Target, secoisolariciresinol dehydrogenase-like protein from Pentapetalae (possibly a single domain): MAATAQVLTSITRRLEGKVALITGAASGIEECTAKLFSQNGAKVVIADVQDELGLSVVEAIGPINSTYVHYDVTNEDDVKNAVDKTISI

Starting nanobody, numbered sequentially along the chain: QVQLVESGGGSVQAGGSLRLSCAASGNTVSNYVIGWFRQAPGKEREGVAALYPGRGKTYYADSVKGRFTVSLDNAKNTVYLQMNSLKPEDTALYYCAAIDESKSDFGLFDGDFDYWGQGTQVTVSA

All structures and effects on binding were computed, and none were measured.

## Round 1

The substitution p.Asp112Asn was flagged as a predicted affinity loss. In CDR3, Asp112 had formed a salt bridge with target Lys85 and a hydrogen bond to target Thr67. Neutral asparagine only grazed Lys85, apparently offering nothing to replace those bonds. Binder Arg55 also lost its salt bridge with target Glu59, and the starting design remained the running best.

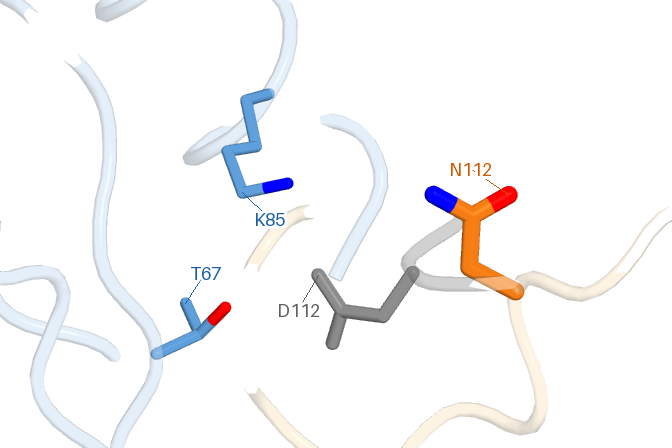
Substitution p.Asp112Asn beside target Thr67 and Lys85, with the old side chain gray, the new one orange and target residues blue. The close-ups each come from a single predicted structure, whose polar contacts are dashed; some don't hold up in repeat predictions, and the text doesn't count them.

## Round 2

For p.Arg55Tyr/p.Leu108Pro/p.Asp112Val, predicted binding was far lower. The variant could not be placed reliably on the target. It gave up the charges that had paired with target Glu59 and Lys85, while proline constrained CDR3 where Leu108 had made a backbone hydrogen bond with target Pro63. Any of these could have contributed.

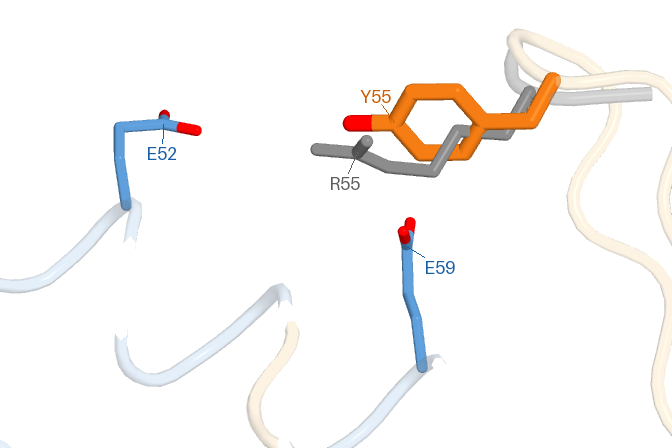
Substitution p.Arg55Tyr near target Glu52 and Glu59, overlaid on the earlier pose.

## Round 3

Predicted affinity for p.Asp105Tyr declined from the running best. Asp105 in CDR3 had packed against target Tyr68, bonded to it backbone to backbone, and formed a salt bridge with target Lys85. Tyrosine made only glancing contacts, suggesting that its bulky ring kept the loop from lying along the target's strand.

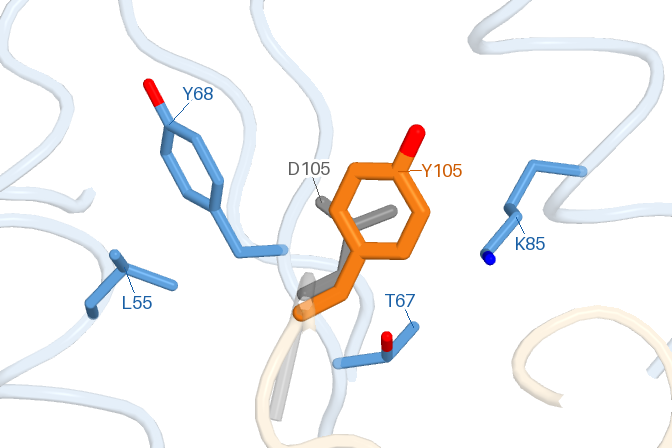
Substitution p.Asp105Tyr with target Leu55, Thr67, Tyr68 and Lys85.

## Round 4

When p.Leu108Ile was applied, contact with the target was expected to weaken. This CDR3 position kept its backbone bond with target Pro63 and its packing on Ile64, but stopped packing on Pro63. Binder Asp105 also lost its hold on target Tyr68, and binder Arg55 its salt bridge. Isoleucine branches closer to the backbone, which may have shifted the loop.

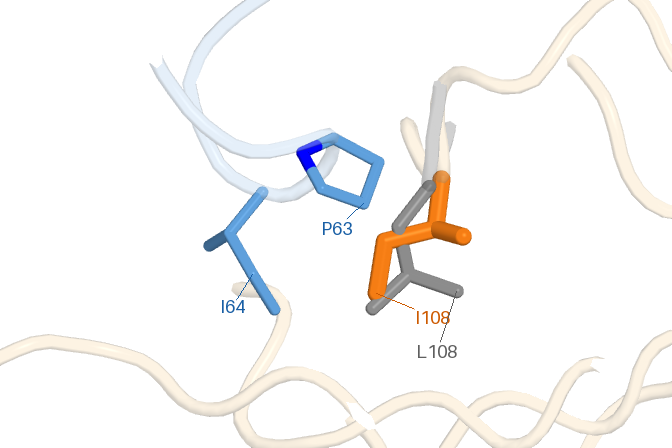
Substitution p.Leu108Ile against target Pro63 and Ile64.

## Round 5

With p.Lys57Arg/p.Phe106Leu/p.Gly107Leu, the prediction left the running best as much the better binder. No dependable pose emerged. Lys57 in CDR2 had only brushed the target, whereas Phe106 in CDR3 had rested on target Leu55 and Val58. Binder Gly107 lay near target Ser66 and Thr67, where leucine may have lacked room, though no substitution was isolated here.

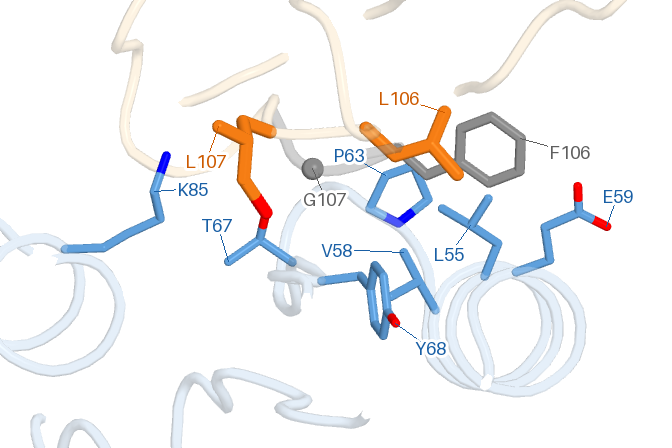
Substitutions p.Phe106Leu/p.Gly107Leu near target Leu55, Val58, Pro63 and Thr67.

## Round 6

Judged against the running best, p.Phe109Tyr conferred greatly diminished binding in the model. Phe109 in CDR3 had nestled among target Lys43, Asn65, Ser66, Thr67 and Ile89. Adding just a hydroxyl left the binding mode uncertain, suggesting a close-fitting site intolerant of extra length or polarity.

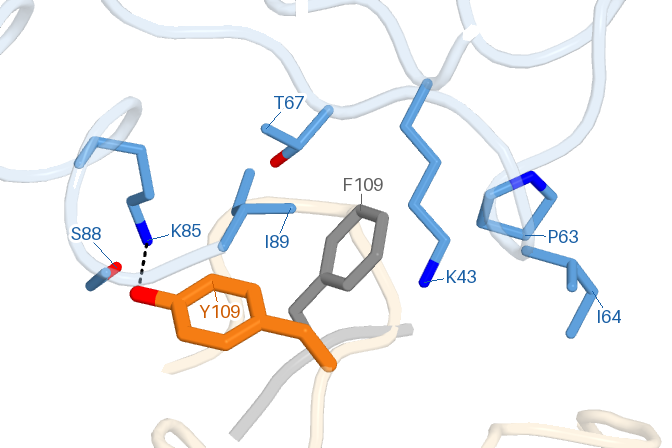
Substitution p.Phe109Tyr near target Lys43, Thr67 and Ile89.

## Round 7

The combination p.Phe106Gly/p.Leu108Ser/p.Phe109Tyr was flagged as a large predicted affinity loss, with no trustworthy pose. It stripped CDR3 of the hydrophobic side chains covering target Leu55, Val58, Pro63 and Ile64. Since binder Tyr109 alone had already cost the pose, the effect of the other changes could not be judged.

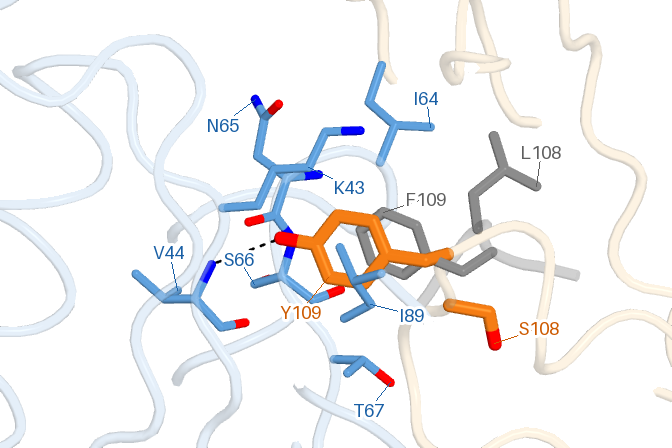
Substitutions p.Leu108Ser/p.Phe109Tyr near target Lys43, Ile64, Thr67 and Ile89.

## Round 8

For p.Phe106Leu, predicted binding was higher, and the variant became the running best. Leucine packed on the same helical target residues as phenylalanine, Leu55 and Val58, so the contacts did not explain the gain. A smaller aliphatic side chain may simply have fitted them better. The result also suggested that the loss in round 5 involved its other substitutions.

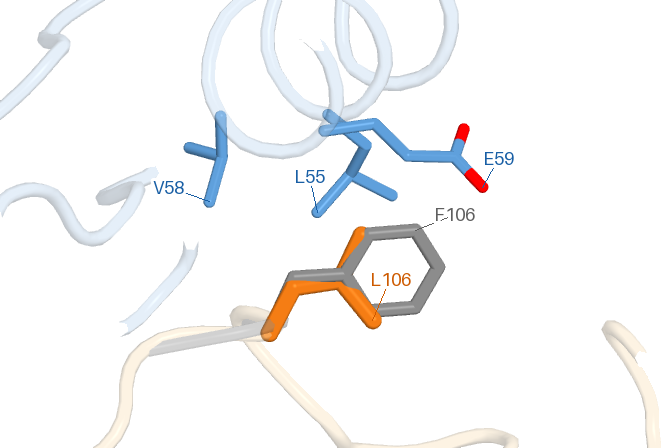
Substitution p.Phe106Leu against target Leu55, Val58 and Glu59.

## Round 9

Predicted affinity for p.Arg55His/p.Tyr59Arg/p.Asp112Thr fell steeply from the running best, and the complex could not be modelled with confidence. Short, mostly neutral histidine was a poor candidate to keep the CDR2 salt bridge with target Glu59, and threonine could not form one with target Lys85. Binder position 59 also lost the ring that had rested on target Pro63.

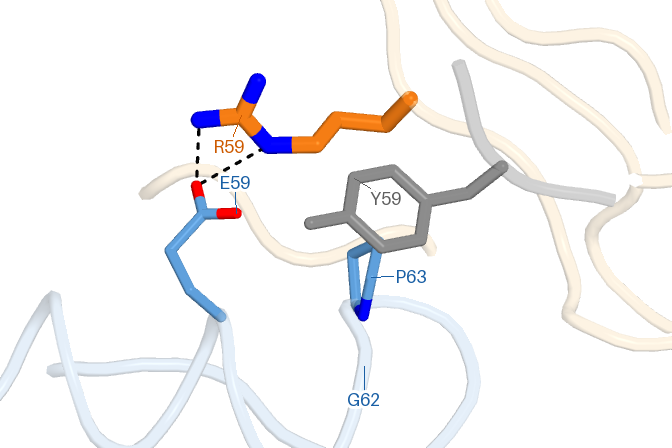
Substitution p.Tyr59Arg near target Glu59, Gly62 and Pro63.

## Round 10

When p.Tyr59Arg was applied alone, contact with the target was expected to weaken sharply. Again there was no reliable pose, so this CDR2 change could have sufficed for the previous round's loss. Aromatic rings pack well against proline, and a flexible, charged side chain was probably a poor cover for target Pro63.

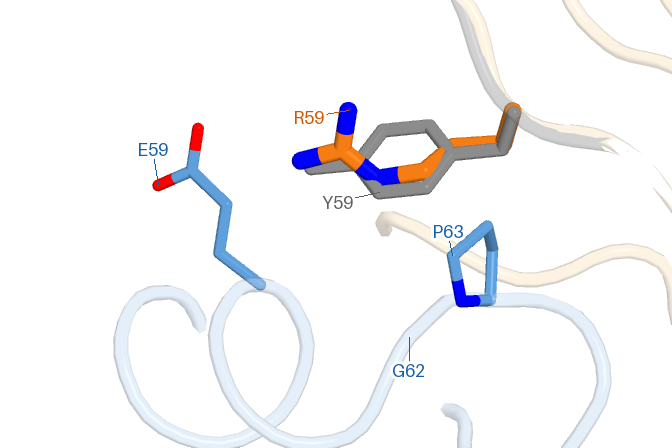
Substitution p.Tyr59Arg near target Glu59, Gly62 and Pro63, overlaid on the earlier pose.

## Round 11

With p.Tyr52Phe/p.Asp105Gly/p.Asp112Leu, the running best was outperformed as a predicted binder, and these substitutions were carried forward alongside Leu106. Phe52 in CDR2 kept the packing on target Pro63. In CDR3, Gly105 gave up the salt bridge with target Lys85 and the packing on Tyr68, but retained the backbone bond with Tyr68 and added one to Thr67. Binder Leu112 traded polar bonds for packing on target Thr67, Lys85 and Ile89.

Elsewhere in the binder, Arg55 gained a salt bridge with target Glu52, Lys103 a backbone hydrogen bond to target Lys85, and Phe109 packing on target Ile64. The salt bridges to Lys85 thus appeared dispensable when packing and backbone bonds replaced them, as they had not in rounds 1 and 3. No single substitution could be credited.

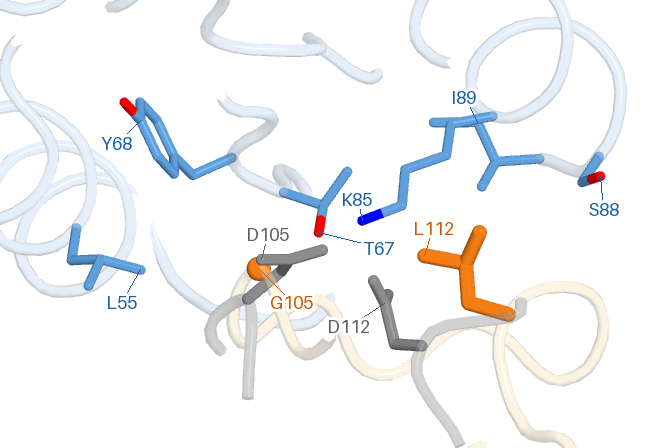
Substitutions p.Asp105Gly/p.Asp112Leu with target Thr67, Tyr68, Lys85 and Ile89.

## Round 12

Judged against the running best, p.Gly107Ser conferred much poorer predicted binding. Gly107 in CDR3 had bonded to target Thr67 through its backbone. Serine hydrogen-bonded to and packed on Thr67, and binder Ser104 gained a backbone bond to it too, so the contacts did not account for the loss. The loop may have needed glycine's small size or conformational freedom, which would also fit round 5.

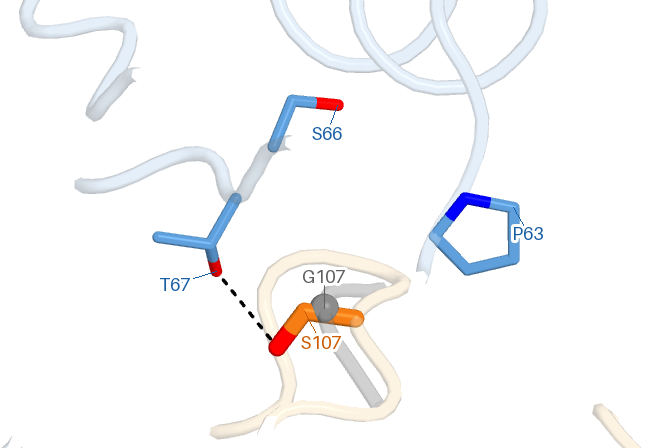
Substitution p.Gly107Ser beside target Pro63, Ser66 and Thr67.

## Round 13

The combination p.Gly105Arg/p.Leu106Tyr/p.Leu112Asn was flagged as a large predicted affinity loss. Its placement was uncertain. It added bulk where the CDR3 backbone met target Tyr68, put a polar-tipped ring at the patch around target Leu55, and removed the leucine covering target Ile89. Their separate costs were unknown.

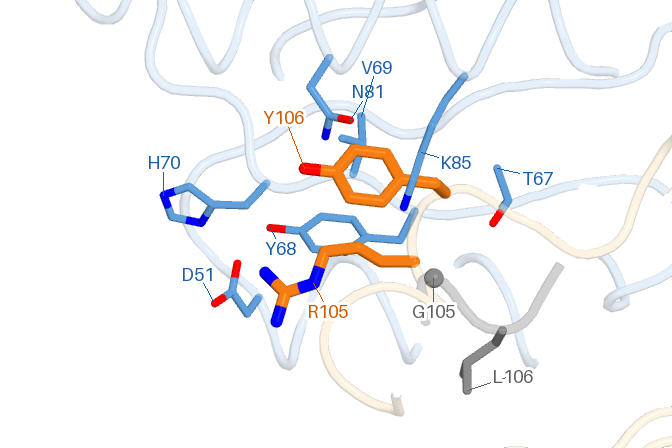
Substitutions p.Gly105Arg/p.Leu106Tyr near target Thr67, Tyr68 and Lys85, overlaid on the earlier pose.

## Round 14

For p.Asn31Lys/p.Leu108Tyr/p.Leu112Asn, predicted binding was far lower, without a convincing pose. Asn31 in CDR1 had made no consistent target contact, so the CDR3 changes were likelier causes. Tyrosine may have crowded target Pro63, and polar asparagine was probably ill suited to replace leucine against target Ile89.

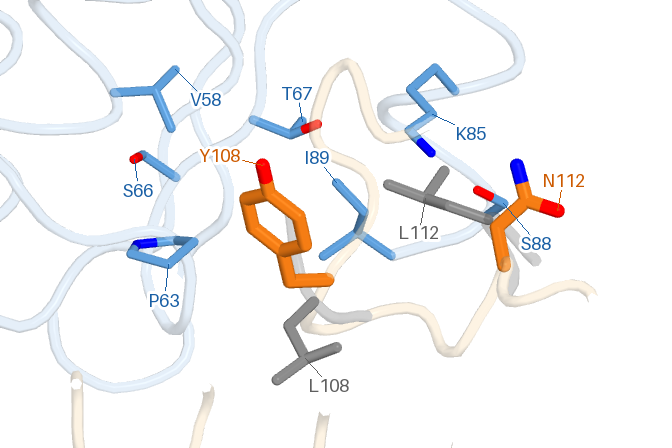
Substitutions p.Leu108Tyr/p.Leu112Asn near target Pro63, Thr67, Lys85 and Ile89.

## Round 15

Predicted affinity for p.Tyr59Val/p.Ser104Trp/p.Phe109Leu dropped well below the running best. In CDR3, Ser104 had only skimmed target Leu55, whereas tryptophan packed on target Val45, Thr67, Val69, Asn81 and Lys85 and hydrogen-bonded to Asn81. Binder Lys103 exchanged its bond to target Lys85 for ones with His70 and Asp78.

However, the smaller Val59 and Leu109 both lost target Ile64, binder Phe52 left target Pro63, and binder Arg55 lost its salt bridge with target Glu59. The new contacts apparently did not compensate for loosening the established ones.

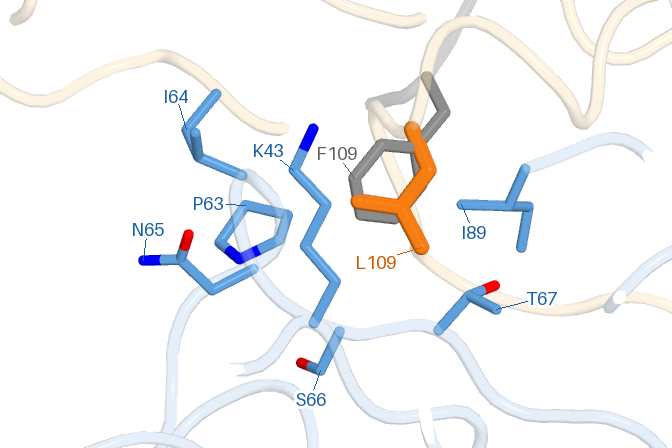
Substitution p.Phe109Leu among target Lys43, Ile64, Thr67 and Ile89.

## Round 16

When p.Leu112Ile was applied, contact with the target was expected to weaken. Isoleucine packed on the same target residues as leucine, Thr67, Lys85 and Ile89. Binder Ser104 gained a backbone bond to Thr67, but binder Phe52 lost its packing on target Pro63. The different branching may have nudged the whole nanobody, although the local contacts gave no clear explanation.

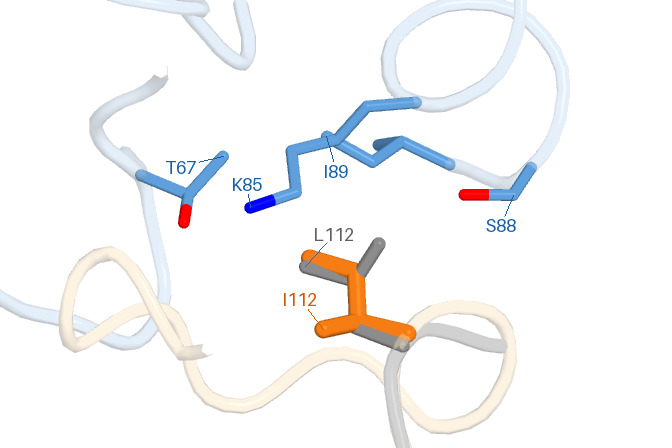
Substitution p.Leu112Ile against target Thr67, Lys85, Ser88 and Ile89.

## What the predictions favored

The best design overall came from round 11 and carried p.Tyr52Phe/p.Asp105Gly/p.Phe106Leu/p.Asp112Leu. It had a confidently modelled interface and was predicted to bind far better than the starting nanobody.

Final sequence: QVQLVESGGGSVQAGGSLRLSCAASGNTVSNYVIGWFRQAPGKEREGVAALFPGRGKTYYADSVKGRFTVSLDNAKNTVYLQMNSLKPEDTALYYCAAIDESKSGLGLFDGLFDYWGQGTQVTVSA

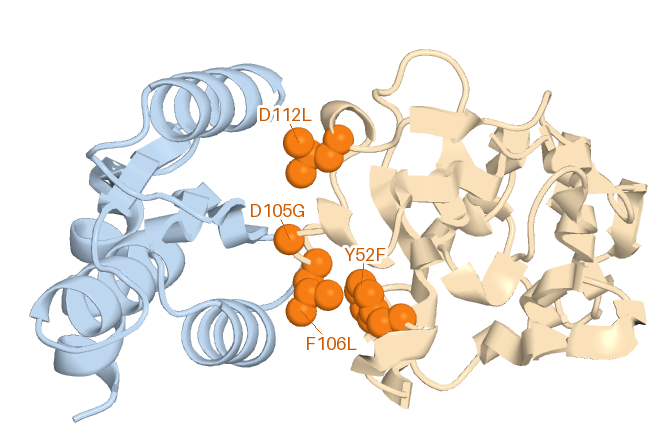
The final complex, with the target pale blue, the binder pale orange and the side chains that differ from the start as orange spheres.

The predictions favored a CDR3 whose backbone bonded to target Pro63, Thr67 and Tyr68, with glycine at binder positions 105 and 107. Hydrophobic side chains of particular shapes surrounded those bonds: Leu106 on target Leu55 and Val58, Leu108 on target Pro63, Phe109 between target Lys43 and Ile89, and Leu112 on target Thr67, Lys85 and Ile89. CDR2 supplied aromatic rings at 52 and 59 around target Pro63, and Arg55 for the acidic target residues Glu52 and Glu59. The choices at 52, 105 and 112 were supported as a set.

The predictions disfavored bulk at binder position 105, even serine at 107, a hydroxyl on the ring at 109, arginine at 59, and isoleucine for leucine at 108 or 112. Preserving the fit around target Pro63 and the neighboring strand appeared to matter more than adding contacts.